# Fitting a minibinder to an anti-sigma factor antagonist

The surface covered by this 94-residue minibinder was a mostly helical patch on an anti-sigma factor antagonist from Muribaculaceae, where hydrophobic side chains lay alongside polar and positively charged ones. All structures and binding outcomes here were computed, not measured.

Target sequence: MNVYLTQTGNHFDVAVSGNVDTQTAPEFINAVEPLRVLKNGSICIDCQRMEYISSTGLRAFVILLKTAKANNTTLIIKNLVPTVKELFDITGFSHIFSIE

Starting binder sequence: GLIELLRRLIRLLRYIRENASSGGFSADAYSFARSFLNYFYEKAESGEFSRAEFREEFRAFYEIVRDLFSDDEEESEALRRFFEMEDEVEDYLA

Predicted complex (target, then binder):
């Protein structure tokens, strides 16, 4: 699992690759620490190389979303592969994330 | 059994939504919880699931719901019972 951050002003592009699961979720949380203090900004998480995400991994995304909302920072998820997109839809995560 | 417990949770969640008196309760959080419980219900009904994975997902579900619902201390008895039922399902899956 890899997380790659690119900052442009008050905007972060986040590229996530591999599997985000119980074993890698702590690594993801640590990697996105700079985003958790971002105020009045924007975050875009590009998931085109994210092959799998477990419910524990999804919780890490929810924590980031909750923190972003508290800091008046927008968060968008994009490029979910078909199997992960279906998982978001059937579990209801599409109701709480902005997905493009 | 597990299917009965999940059915009780779905009914309790619906009761909470229908009897919410004002707006501390997010419509998006309710829609999420309902969808996720239906996902669990379909897995339990089909019988095609790993007990260990179901238990991990169910635990994560409650952690997420707590994160989404925890803005105020005002809560109904029904909402309190919804969170207390976590133990009943965990005991069944243990």
């Amino acid at each position: 699992m890899n997380v790659y951050l690119t900052q442009t002003g008050n905007h972060f592009d986040v590229a996530v690759s591999g599997n985000v699961d119980t074993q890698t979720a702590p690594e993801f949380i640590n990697a996105v620490e700079p985003l958790r203090v971002l105020k009045n900004g924007s975050i875009c998480i590009d998931c085109q190389r994210m092959e799998y995400i477990s419910s524990t991994g999804l919780r890490a995304f929810v924590i980031l979303l909750k923190t972003a909302k508290a800091n008046n920072t927008t968060l968008i998820i994009k490029n979910l592969v078909p199997t992960v997109k279906e998982l978001f839809d059937i579990t209801g995560f599409s109701h709480i994330f902005s997905i493009e | 059994g597990l299917i009965e417990l999940l059915r009780r949770l779905i009914r309790l969640l619906r009761y909470i939504r229908e009897n919410a008196s004002s707006g501390g309760f997010s419509a998006d959080a309710y829609s999420f919880a309902r969808s996720f419980l239906n996902y669990f219900y379909e897995k339990a009904e089909s019988g095609e699931f790993s007990r260990a994975e179901f238990r991990e997902e169910f635990r994560a579900f409650y952690e997420i719901v707590r994160d989404l619902f925890s803005d105020d201390e005002e809560e109904s008895e029904a909402l309190r019972r919804f969170f207390e039922m976590e133990d009943e399902v965990e005991d069944y899956l243990a």

At the start, binder helix 2 laid Phe32, Phe36 and Tyr39 along the target stretch from Ile90 to Ile96. On binder helix 3, Ile64 met target Arg59, Val62 and Phe93, while Glu63 and Asp67 formed salt bridges with that arginine. Every mutation was made in the working design, the best binder so far.

## 1. S35D, E57G, L68I

With S35D, E57G and L68I, the design ranked lower than the start. The original residues had only grazed the target, and the new complex could not be modelled reliably. Glycine may have destabilized binder helix 3, but its effect was not isolated.

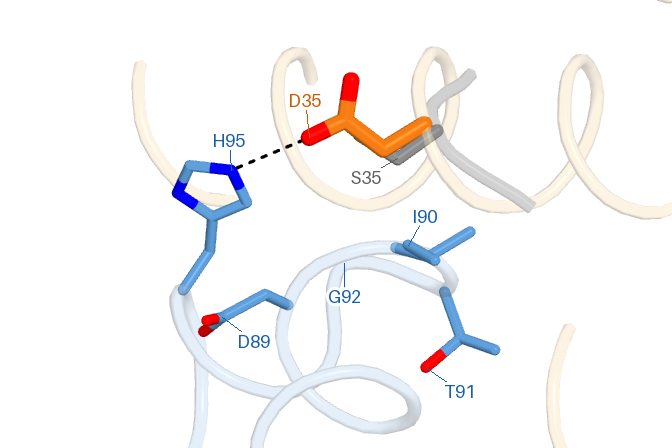
S35D near target Thr91, Gly92 and His95, with the old side chain gray, the new one orange and target residues blue. Here and below, any dashes link polar atoms that lie close in one sampled model; the text counts only contacts that most of the models share.

## 2. S35V, E56S, E57N

The calculation disfavored S35V, E56S and E57N. Shortening binder Glu56 may have cost its hydrogen bond to target Thr22, though the binder's placement was too uncertain to tell.

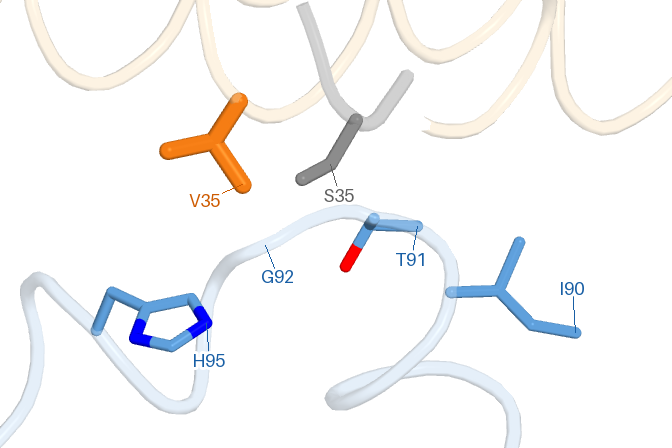
S35V beside target Ile90, Thr91, Gly92 and His95.

## 3. D28N, F32M, A60I

D28N, F32M and A60I together ranked higher and entered the working design. On helix 2, Asn28 settled against target His95, while Met32 kept the phenylalanine's contacts with target Gly92, Phe93 and Ile96. On helix 3, the larger Ile60 reached target Arg59 as well as Ser55. Fuller packing plausibly outweighed the loss of binder Glu56's hydrogen bond to target Thr22, though no single mutation could be credited.

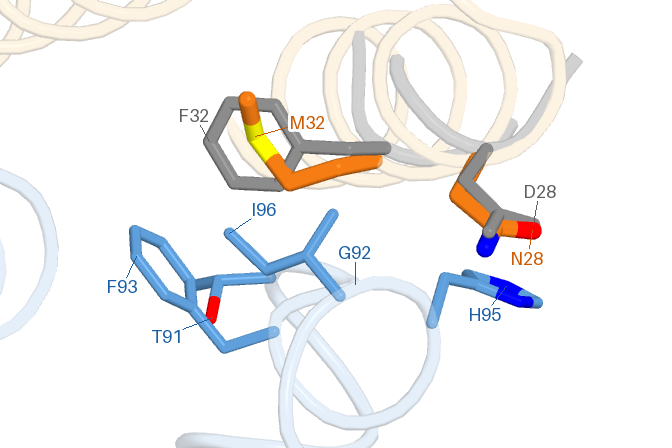
F32M and D28N with target Gly92, Phe93, His95 and Ile96.

## 4. L68A

L68A alone ranked far lower. Leu68, on binder helix 3, had rested against target Val62, and the mutant gave no dependable complex. Alanine was probably too short to maintain that hydrophobic contact.

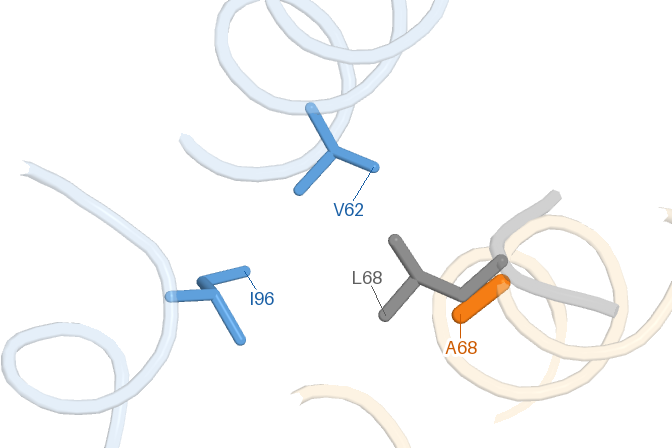
L68A overlaid on the earlier design's pose, near target Val62 and Ile96.

## 5. F36L, I60A, D67N

The combination of F36L, I60A and D67N was strongly disfavored. It removed the ring next to target Phe93, the bulk against target Ser55 and Arg59, and a charge paired with that arginine. With the resulting complex uncertain, these losses could not be weighed separately.

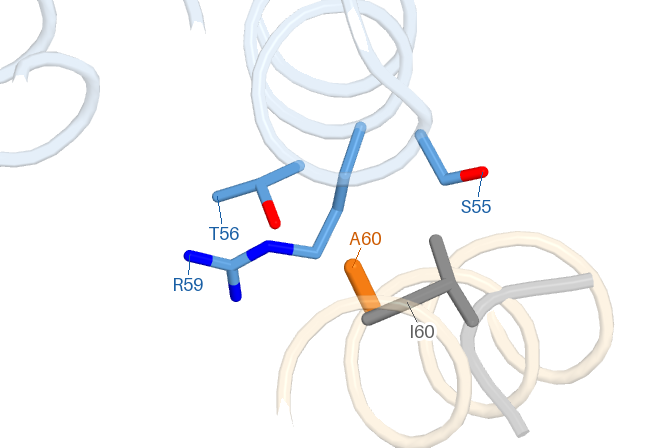
I60A beside target Ser55, Thr56 and Arg59.

## 6. S31I, M32S, I60L

The design carrying S31I, M32S and I60L ranked far lower. No trustworthy binding arrangement emerged. Small, polar serine would be expected to cover target Phe93 and Ile96 poorly compared with methionine, although the other mutations may also have contributed.

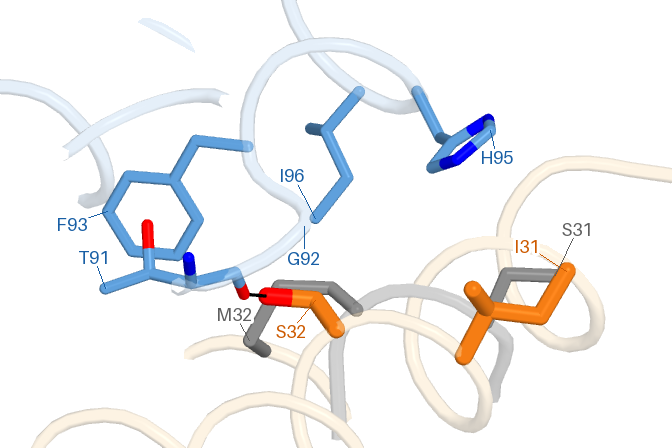
M32S and S31I near target Phe93, His95 and Ile96.

## 7. S21D, A29V, E63A

The calculation favored S21D, A29V and E63A, and all were carried forward. Binder Asp21, in a loop, made no lasting target contact, and Val29 only brushed target Ile96. Binder Ala63 still touched target Arg59 without the glutamate's salt bridge, suggesting that this bridge was dispensable. Elsewhere, binder Glu57 gained a hydrogen bond to target Ser55, and binder Ile64 left target Val62. The source of the gain remained unclear.

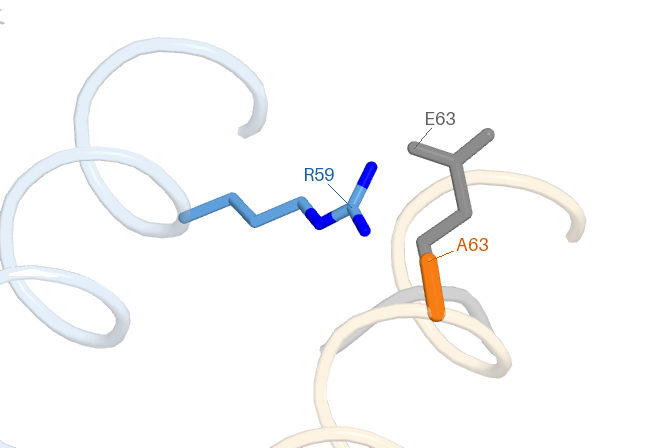
E63A next to target Arg59.

## 8. D67N

On its own, D67N ranked far lower. Asparagine kept the backbone hydrogen bond with target Lys66 but lost the salt bridge to target Arg59, and binder helix 2 shed contacts with target Thr91 and Phe93. Because asparagine is about the size of aspartate but neutral, the comparison pointed to charge as the important property.

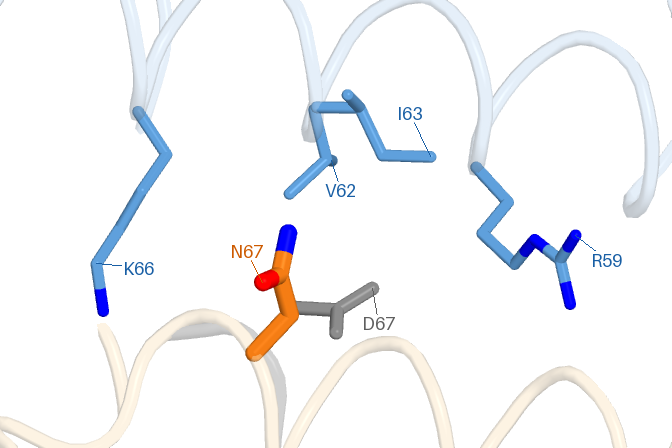
D67N among target Arg59, Val62, Ile63 and Lys66.

## 9. R17F, Y39F, I64M

R17F, Y39F and I64M were disfavored as a set. Binder Met64 added contacts with target Leu58 and Val62, but Phe39 lacked the tyrosine's contact with target Leu87, and binder position 17 stayed off the interface. Binder Phe36 also lost its backbone hydrogen bond to target Thr91. Wider packing at one position did not ensure a better design.

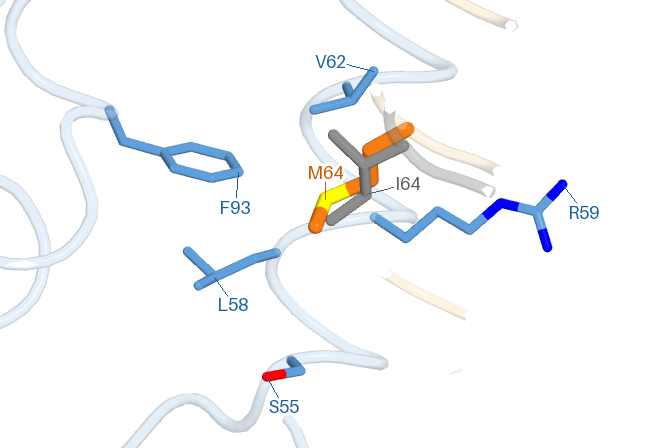
I64M with target Leu58, Arg59, Val62 and Phe93.

## 10. F36W

F36W left the ranking about level and was not kept. The larger ring on helix 2 preserved the contacts with target Thr91 and Phe93 and extended to target Ser55. There seemed to be room for extra bulk, but no reward for it.

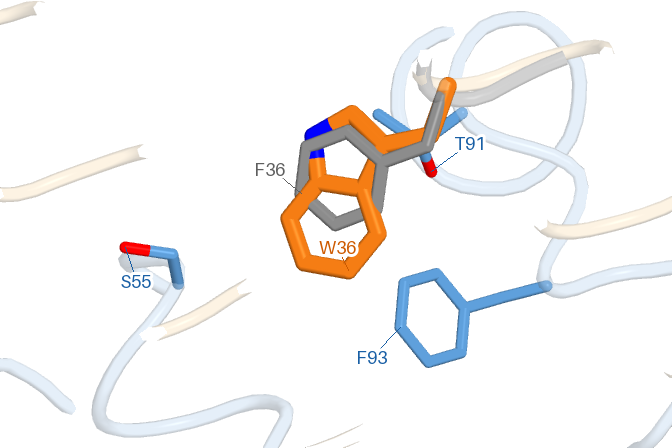
F36W beside target Ser55, Thr91 and Phe93.

## 11. F36S

F36S also ranked about the same, so Phe36 stayed. Serine gave up the ring's packing but retained the backbone-to-backbone hydrogen bond with target Thr91 and made a further bond to that residue's backbone. Either this polar contact compensated, or the ring had contributed little.

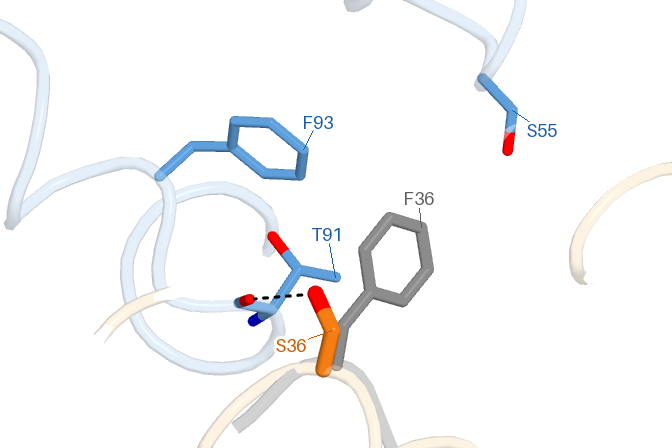
F36S beside target Ser55, Thr91 and Phe93.

## 12. M32I, A63G, L68R

The calculation strongly disfavored M32I, A63G and L68R, and could not place the binder with confidence. Arginine introduced charge where binder Leu68 had met the hydrophobic target residues Val62 and Ile96. That mismatch was a plausible cause, as were glycine within helix 3 and a branched replacement for binder Met32.

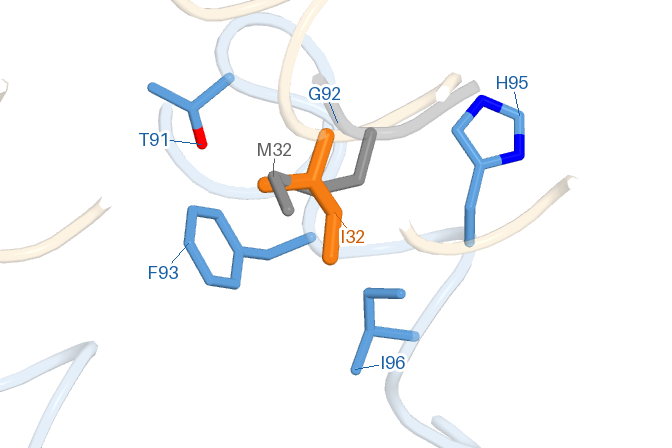
M32I overlaid on the earlier design's pose, near target Gly92, Phe93 and Ile96.

## 13. M32H

M32H ranked lower. Histidine kept methionine's packing partners and added hydrogen bonds to the backbone of target Thr91 and Gly92, while binder Ile60 lost touch with target Thr56. Stripping water from a polar ring may have cost more than the new bonds repaid.

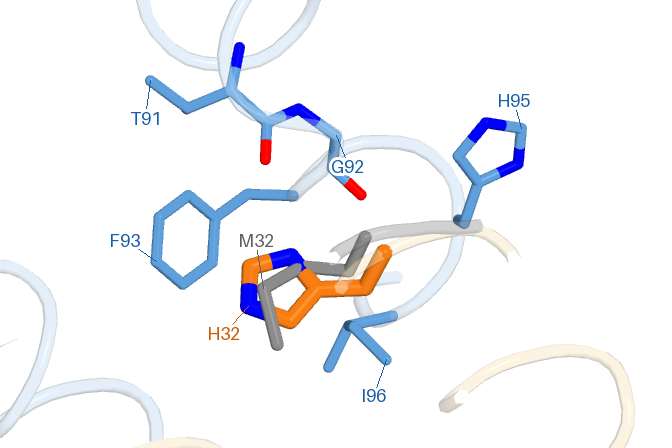
M32H with target Thr91, Gly92, Phe93 and Ile96.

## 14. S31Q, M32W, I64H

Together, S31Q, M32W and I64H ranked far lower. The modelled complex was too doubtful to interpret. Tryptophan may have crowded the site around target Gly92, or histidine may have been too polar to replace binder Ile64 against target Phe93.

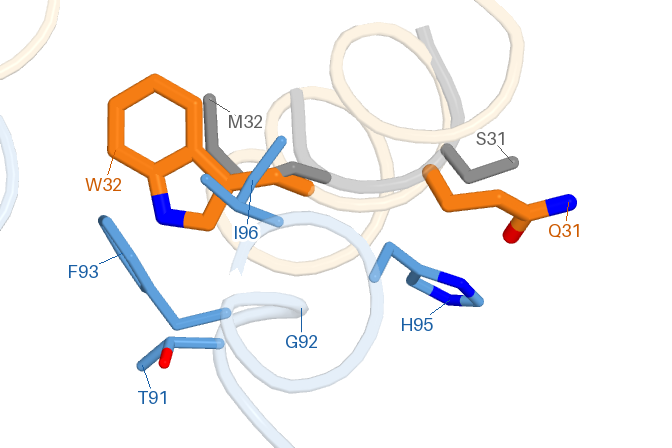
M32W and S31Q overlaid on the earlier design's pose, near target Gly92, Phe93 and His95.

## 15. S35D

S35D alone made little difference to the ranking and was not adopted. The aspartate, on helix 2, contacted target Gly92 and hydrogen-bonded to target His95. These gains were perhaps offset as binder Phe36 lost its backbone bond to target Thr91 and binder Leu68 left target Ile96. The result hinted that the other mutations had hurt design 1, although the background had since changed.

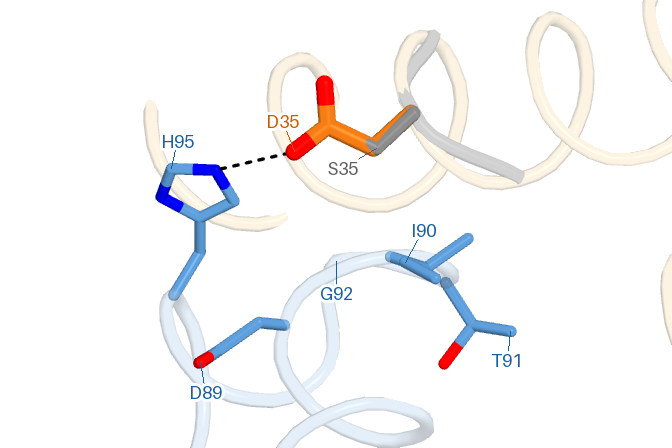
S35D near target Thr91, Gly92 and His95.

## 16. R81E

R81E ranked higher and joined the working design. Neither residue at this helix 4 position held a contact with the target. Elsewhere, binder Phe25 came to lie against target Leu65 and Ile96, binder Asn28 hydrogen-bonded to the backbone of target His95, and binder Met32 parted from target Ile96. The charge reversal presumably acted indirectly, through electrostatics or a shift of the helices.

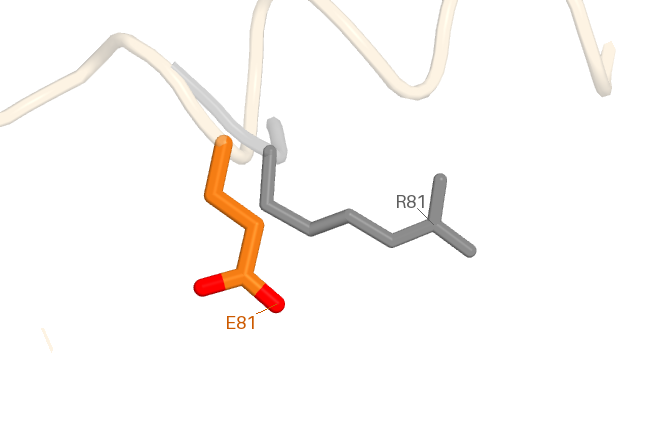
R81E, with no target residue near enough to be drawn.

## 17. I10K, Y41R, F54L

I10K, Y41R and F54L were strongly disfavored. None of these positions, on helices 1, 2 and 3 respectively, engaged the target steadily before or after. Binder Phe36 lost contact with target Phe93, but design 11 had tolerated that loss, so the contacts did not explain the drop. The mutations may have disturbed the binder's own fold.

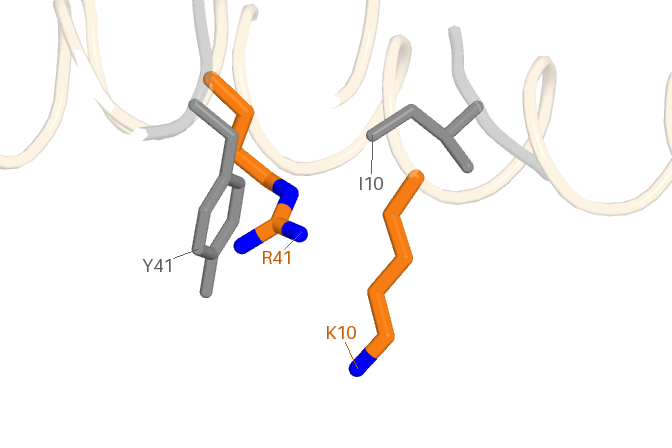
I10K and Y41R, with no target residue near enough to be drawn.

## What this target wants from a binder

Design 16 was the best overall, carrying S21D, D28N, A29V, F32M, A60I, E63A and R81E. It ranked far higher than the start, and its interface was predicted with confidence.

Final binder sequence: GLIELLRRLIRLLRYIRENADSGGFSANVYSMARSFLNYFYEKAESGEFSRAEFREEFRIFYAIVRDLFSDDEEESEALREFFEMEDEVEDYLA

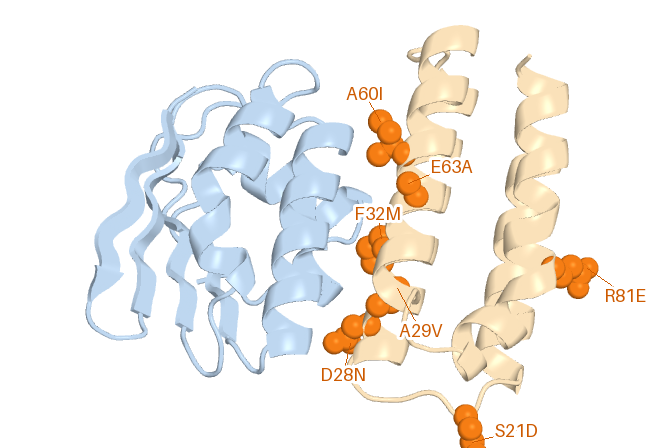
The final complex, with the target pale blue, the binder pale orange and side chains that differ from the start as orange spheres.

On binder helix 3, the predictions favored a negative charge at position 67 to pair with target Arg59, and leucine at 68 to cover target Val62 and Ile96. Single mutations gave the clearest evidence for these preferences. Binder Ile60 and Ile64 extended the packing from target Ser55 to Phe93, though they were changed only in combinations.

On binder helix 2, the predictions favored flexible, nonpolar methionine at 32, against target Gly92 and Phe93. Binder Phe25, Asn28 and Tyr39 added contacts with target Leu65, His95 and Ile90, respectively. Binder position 36 accepted large and small side chains alike, position 63 needed no salt bridge, and glutamate was preferred to arginine at 81, outside the interface.

The calculation argued against neutralizing binder Asp67, shrinking Leu68 or placing histidine at 32, even with its extra hydrogen bonds. Less directly, it cautioned against putting charge at hydrophobic positions, whether they faced the target or possibly supported the binder's fold.